# Mutating a nanobody against a fungal DUF952 protein

The surface covered by this nanobody centered on neighboring phenylalanines in a helix of the target, a DUF952 domain-containing protein from Dikarya. Around them lay loops that mixed proline and methionine with polar and charged side chains. Nothing here was measured: the complexes were predicted, and each effect on binding was inferred from a computed assessment of the interface.

Target sequence: MAEPDPLKPTYVYKLTPSTTPPPSPLPSILPVSPLDRSSGFIHLSTSLQVLNTLKFFFPSDPKVFVLRIPYSGDVEKNIRWEDPKAEVCGPRGGEGMFPHLYNGLKLGEDEVDSVRVLERDLDKEDGWEEALKNAEGWLVY

Starting nanobody: DVQLQESGGGLVQAGGSLRLSCAASGSVDSFWVMGWWRQAPGKEREFVARILFGGITDLADSVKGRFTISIDSAENTLALQMNRLKPEDTAVYYCFAFGYNLYWGQGTQVTVSS

Folding the sequences together gives this model.
């Protein structure tokens, strides 16, 4: 039998600010962020990339919603692994390579299997590290 | 490998201004996030400001209205303009850049006297 690919993730994740909480129940298409709209693709993260995304994109947010998306089917087929500005394509799971979803900016109930809120103490340097510890079993590669 | 070098720190009176610069060995336009964190004596490192590609900025509440972050493509630097400085702004200021990897500068001291 072929060995499992250790760089193939089980899930990829979308992080959204608490100022635009995802509706419950999720619609078929969530509102598109200005960044995703200008990029032409949906910016996603692996579980290993979530901490740095929180620290450097959401440093002032007291909470962030994390949408968990199975890495399979149409999602997997439409993901390109690229540097953050989509100037270089690289190997799946490679250092500095982020999953970008090129599916016409569609993200909603068909893609997302679970939603979780992460809350942090803004007064603590390691506030996001603490928040992620509480999501340890949910935030799977 | 990217190297970051801060400059522009120093001693300033309360109410004064300083402009910090961060030079990168690669193009500043190649990163999707650049910014500043700071660490005061005996305190944890805290966020100050960051700028995304496309110019979208975020600043800590404690510095909003006083500090401005920008990229100067002609000088190939990230800048932090600090106005109306207070003694509580005294800290070592660290530049960061996030692209393929996360890169940090070695820091520059800012001291605000009352």
């Amino acid at each position: 039998m072929a060995e499992p690919d250790p760089l193939k993730p089980t899930y990829v994740y979308k992080l959204t600010p608490s100022t635009t909480p995802p509706p419950s129940p999720l619609p078929s298409i969530l509102p598109v962020s200005p960044l995703d709209r200008s990029s032409g693709f949906i910016h996603l993260s692996t579980s290993l990339q979530v901490l740095n995304t929180l620290k450097f994109f959401f440093p002032s947010d007291p909470k962030v919603f994390v949408l968990r998306i199975p890495y399979s089917g149409d999602v997997e087929k439409n993901i390109r692994w690229e540097d953050p500005k989509a100037e270089v394509c690289g190997p799946r799971g490679g250092e500095g390579m982020f999953p970008h979803l090129y599916n016409g900016l569609k993200l909603g109930e068909d893609e997302v299997d679970s939603v979780r809120v992460l809350e942090r103490d803004l007064d603590k340097e390691d506030g996001w590290e603490e928040a992620l510890k509480n999501a340890e079993g949910w935030l799977v590669y | 490998d990217v190297q970051l070098q801060e400059s522009g720190g120093g001693l300033v009176q309360a109410g004064g201004s300083l402009r910090l610069s961060c030079a990168a060995s690669g193009s500043v336009d190649s990163f999707w996030v650049m910014g500043w964190w700071r660490q005061a004596p005996g305190k944890e490192r805290e966020f100050v400001a960051r700028i995304l590609f496309g110019g979208i900025t975020d600043l800590a509440d404690s510095v909003k209205g006083r500090f401005t972050i920008s990229i100067d493509s002609a000088e190939n630097t990230l800048a932090l303009q600090m106005n109306r400085l207070k003694p509580e702004d005294t800290a070592v200021y660290y530049c960061f850049a996030f692209g393929y990897n996360l890169y940090w500068g070695q820091g520059t001291q800012v001291t605000v006297s009352s």

Residues are numbered sequentially along each chain, not by an antibody scheme. In the starting model, the target's helical Phe56 and Phe57 met side chains from all three of the nanobody's CDR loops, while the framework reached target Pro59 and Glu125. Each mutant was built on and compared with the template, meaning the best design up to that point.

## D29L

Asp29 in the binder's CDR1 was hydrogen-bonded through its backbone to target Lys85. With leucine in its place, computed binding went down sharply.

The complex could no longer be placed reliably, leaving no new contacts to examine. Leucine retains the backbone groups, so the hydrogen bond alone does not explain the loss. Aspartate may have helped shape the loop, or its charge may have suited the nearby lysine.

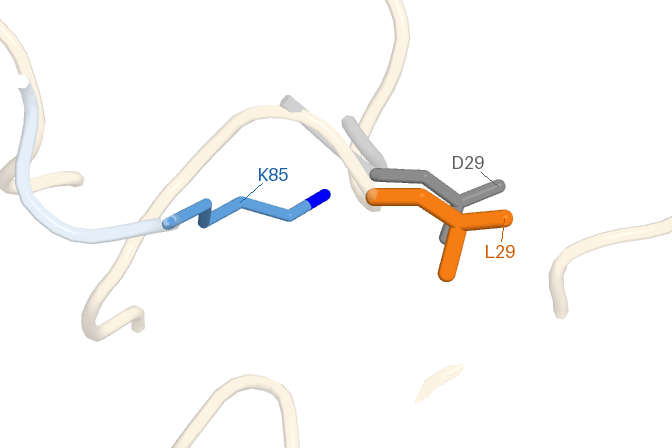
D29L beside target Lys85, with the old side chain in gray, the new one in orange and the target in blue. Each close-up shows one of several predicted models, with close polar atoms joined by dashes; a bond that most other predictions lack is treated as absent in the text.

## L52P

Binder Leu52, in CDR2, rested against target Phe57. The proline mutant underperformed in silico and gave no trustworthy binding geometry. Proline is hydrophobic too, but it reaches less far, restricts the backbone and lacks an amide hydrogen, any of which could have disturbed the fit to the ring.

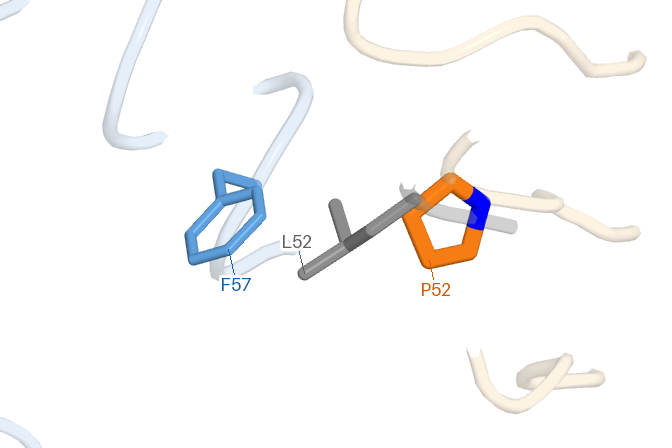
L52P and target Phe57.

## W32N/L102V

Binder Trp32 in CDR1 spread across target His43, Phe57, Pro84 and Phe98, while Leu102 in CDR3 touched target Phe56. The double mutant was strongly disfavored by the calculation.

Its pose was too uncertain to interpret. Exchanging a broad indole for a small amide probably gave up considerable nonpolar contact, but this mutant alone could not separate that from the shortening of Leu102.

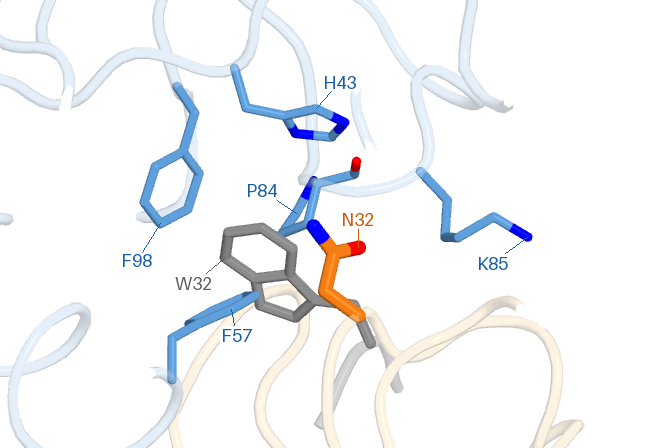
W32N among target His43, Phe57, Pro84, Lys85 and Phe98.

## L52I

Here binder Leu52, the neighbor of target Phe57, became its isomer isoleucine. Computed binding was essentially unchanged, and the template was kept.

Ile52 still lay against Phe57. Elsewhere, binder Tyr100 traded target Asp83 and Val88 for Gly96, binder Phe47 reached Ser60, and binder Phe98 left Phe57. Taken with the proline result, this suggested that the position accepted different branching, provided it had a leucine-sized hydrophobe and an ordinary backbone.

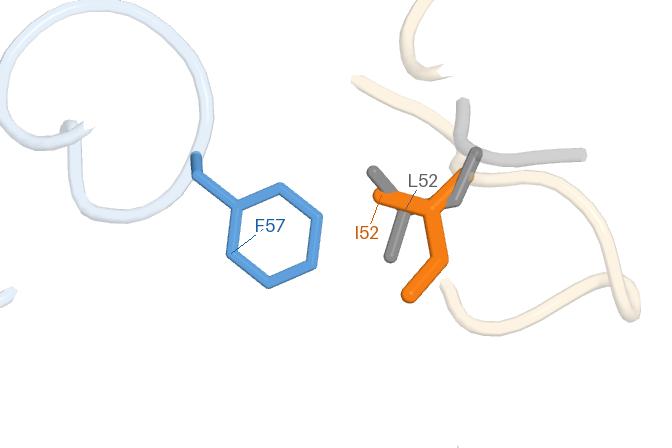
L52I next to target Phe57.

## V33A

Val33 in the binder's CDR1 touched both target Phe56 and Phe57. Trimming it to alanine produced a mutant that ranked far lower.

No dependable complex emerged. Valine's methyl groups may have filled the space beside the aromatic rings, or supported the binder's own loop, in a way that the smaller alanine could not.

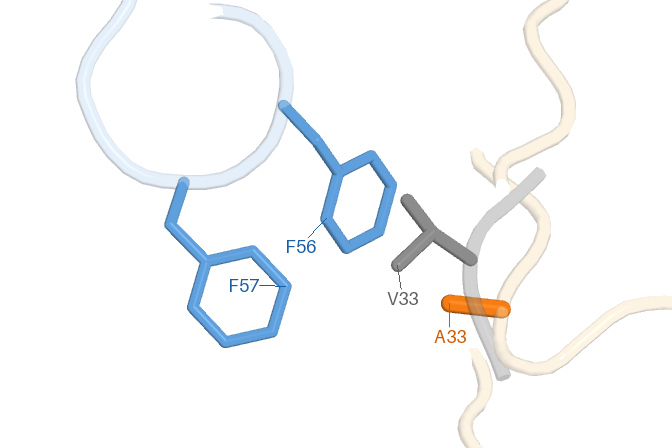
V33A with target Phe56 and Phe57.

## I56E

Binder Ile56, in CDR2, had no consistent partner on the target. The glutamate mutant outperformed the template in silico and replaced it.

Glu56 made no lasting contact in this comparison either, so the contacts did not account for the gain. One possibility is that an exposed position was better suited to a charged side chain than to a greasy one.

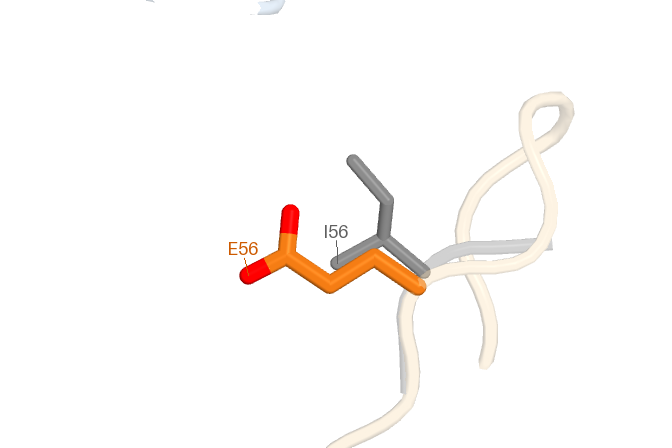
I56E, with no target residue near enough to be drawn.

## G99N

Gly99 in the binder's CDR3 only grazed target Pro84 and Phe98. When it became asparagine, computed binding went up substantially, and this mutant became the template, carrying I56E with it.

Asn99 itself found no regular partner, but its surroundings rearranged. Binder Trp32 gained target Asp83 and let go of Phe57, binder Val33 settled against Phe56, binder Arg50 met Pro59, and binder Trp104 left Phe56. Because glycine is unusually flexible, replacing it may have steadied CDR3 and indirectly improved how other side chains were presented.

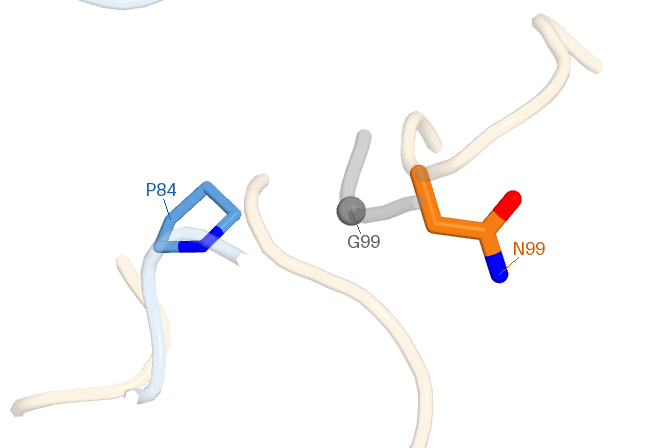
G99N near target Pro84.

## Y100H

In the new template, binder Tyr100 in CDR3 lay along target Glu95, Gly96 and Met97. The calculation disfavored histidine here by a wide margin.

His100 kept Glu95 and Gly96 but lost Met97. Methionine's sulfur and nonpolar chain pair well with aromatic faces, and the smaller, more polar imidazole probably could not stand in for tyrosine's ring.

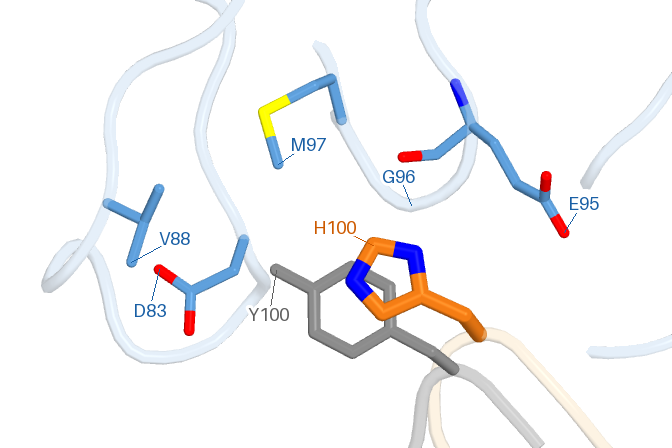
Y100H with target Asp83, Val88, Glu95, Gly96 and Met97.

## F98W

The binder's own Phe98, in CDR3, sat against target Asn52 and Phe56. Enlarging it to tryptophan gave a mutant that ranked lower.

Trp98 kept those partners and added target Thr53 and Phe57, but the whole nanobody shifted. Binder Trp32 moved from target Asp83 and Phe98 toward Leu35, and binder Asp29 lost its hydrogen bond to Lys85. Binder Trp37 reached Phe56, while binder Glu46 came near the like-charged Glu125. The indole seemed too bulky for the original pose, so extra local contact came at a cost elsewhere.

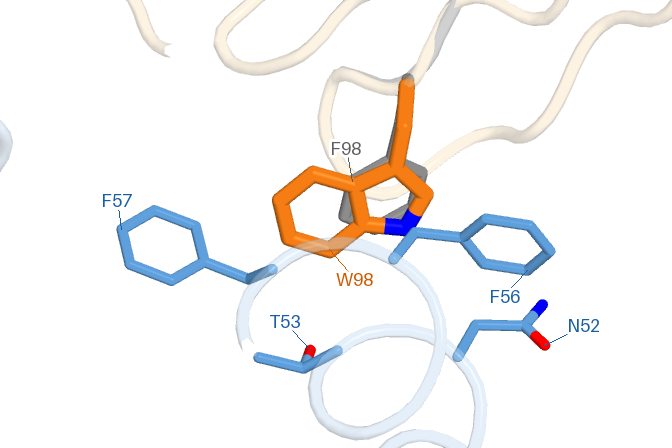
F98W with target Asn52, Thr53, Phe56 and Phe57, the old binder superposed on the new pose.

## F98Y

The same binder phenylalanine, touching target Asn52 and Phe56, was next changed to tyrosine. The calculation rated the two about equally, so phenylalanine stayed.

Tyr98 had the same partners. The site apparently had room for a hydroxyl without rewarding it, consistent with a preference for a six-membered ring over tryptophan's fused system.

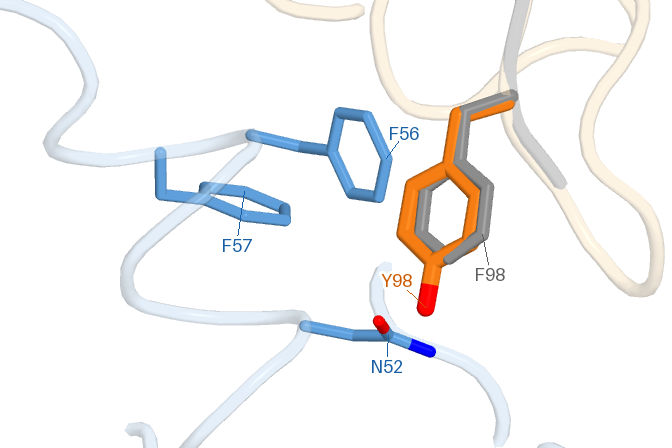
F98Y beside target Asn52, Phe56 and Phe57.

## S30D/G54N

Binder Ser30 in CDR1 brushed target Lys85, and Gly54 in CDR2 had no persistent contact. Together the mutations were favored by the calculation, and both entered the template.

Asn54 now leaned on target Leu35, whereas Asp30 held no stable contact. Binder Arg50 gained a hydrogen bond to the backbone of target Phe56, and binder Asp58 gained one to the backbone of Ser60. A better-seated CDR2 is a plausible explanation, as is longer-range attraction between Asp30 and Lys85. Neither mutation was tested alone, so neither can be given the credit.

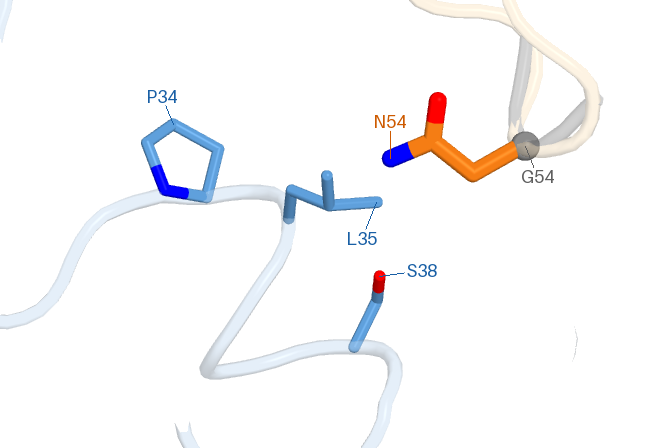
G54N near target Pro34, Leu35 and Ser38.

## L102V

Binder Leu102, which touched target Phe56, was now shortened to valine by itself. Computed binding held about level, and the mutation was not carried forward.

Val102 still reached Phe56. The recently gained backbone hydrogen bonds from binder Arg50 and Asp58 disappeared, and binder Glu44 approached the like-charged target Asp126, with little net effect. This tolerance pointed to W32N as the likelier cause of the earlier double mutant's large loss, although the template had changed since then.

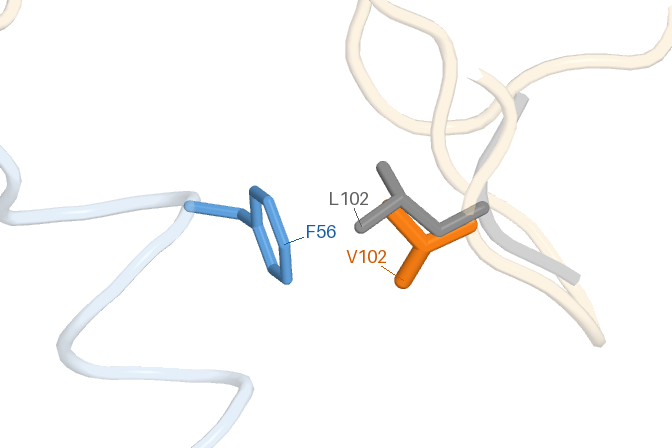
L102V against target Phe56.

## L59A

Leu59 in the binder's CDR2 made only glancing contact with target Ser60. The alanine mutant ranked neither clearly higher nor lower, leaving the template in place.

Ala59 skimmed Ser60 in the same way, suggesting that leucine's bulk contributed little. As with L102V, the Arg50 bond to the target's Phe56 backbone and the Asp58 bond to its Ser60 backbone dropped out, and binder Glu44 neared Asp126. Those particular bonds therefore looked dispensable.

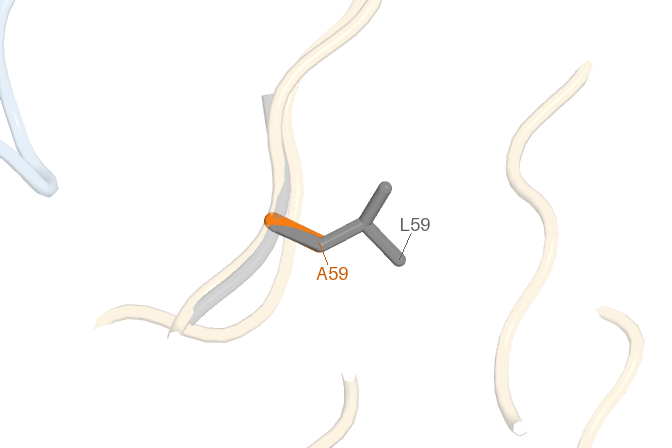
L59A, with no target residue close enough to show.

## D58T

Binder Asp58, in CDR2, was hydrogen-bonded to target Ser60, including its backbone, while sitting near the like-charged Asp61. With threonine there, computed binding went down.

Thr58 scarcely reached Ser60. Binder Arg50 also lost target Pro59, and binder Glu44 drew near Asp126. Relieving a possible repulsion apparently did not make up for losing all hydrogen bonding between this position and the serine, for which a carboxylate is a good acceptor.

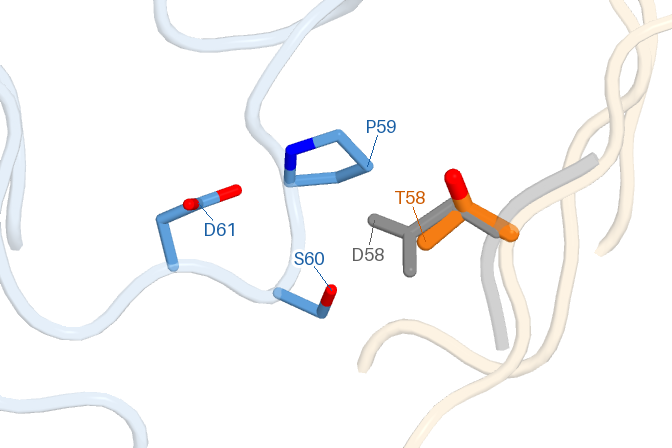
D58T with target Pro59, Ser60 and Asp61.

## L52D/N54V

In the binder's CDR2, Leu52 contacted target Phe57 and Asn54 contacted target Leu35. This pair of mutations underperformed badly in silico.

Neither Asp52 nor Val54 stayed in touch with the target, and binder Arg50 lost its hydrogen bond to the Phe56 backbone. A carboxylate is a poor partner for an aromatic face, which fits the earlier hydrophobic preference at position 52. Valine may also have strained a turn that accommodated glycine and asparagine. The two effects could not be separated.

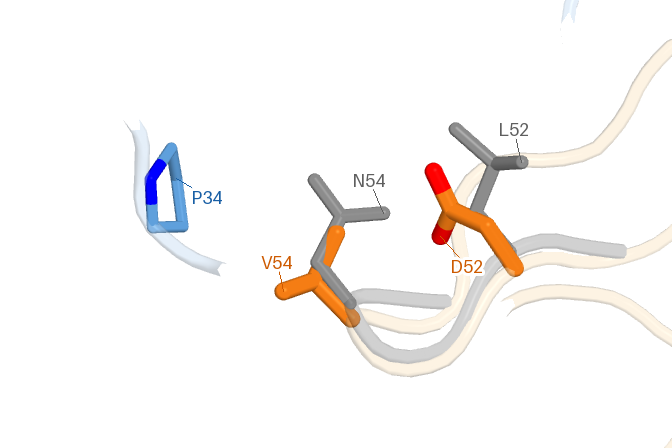
L52D/N54V near target Pro34, the old binder superposed on the new pose.

## What the target wants

The best design overall was S30D/G54N/I56E/G99N, which ranked far higher than the starting nanobody and had a confidently predicted interface. In its model, binder Glu56 did form a hydrogen bond to the backbone of target Leu35, which had not been evident when I56E was introduced.

Final nanobody: DVQLQESGGGLVQAGGSLRLSCAASGSVDDFWVMGWWRQAPGKEREFVARILFNGETDLADSVKGRFTISIDSAENTLALQMNRLKPEDTAVYYCFAFNYNLYWGQGTQVTVSS

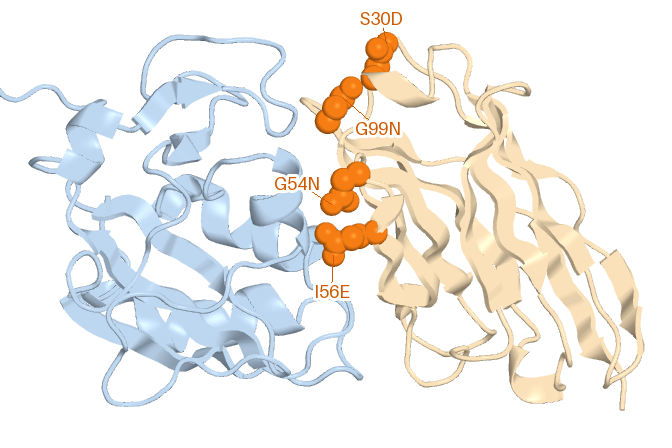
The final complex, with the target in pale blue, the binder in pale orange and side chains that differ from the start as orange spheres.

The predictions favored well-fitted hydrophobic cover for target Phe56 and Phe57: valine at binder position 33, leucine or isoleucine at 52, phenylalanine or tyrosine at 98, and leucine or valine at 102. On the flanks they favored Tyr100 against target Met97, Asp58 bonded to Ser60, Asp29 beside Lys85 and probably Trp32 over the Pro84 region. Binder Arg50, Phe96 and the framework contacts with Pro59 and Glu125 were also part of the interface, but went untested.

The predicted gains came from polar residues at positions that initially had little or no contact: Asn99 most of all, then Glu56 and the Asp30/Asn54 pair. The calculations argued against shrinking Val33 or Tyr100, enlarging binder Phe98 to tryptophan, replacing Asp29 with leucine or Asp58 with threonine, and putting proline, or probably a charge, at binder position 52.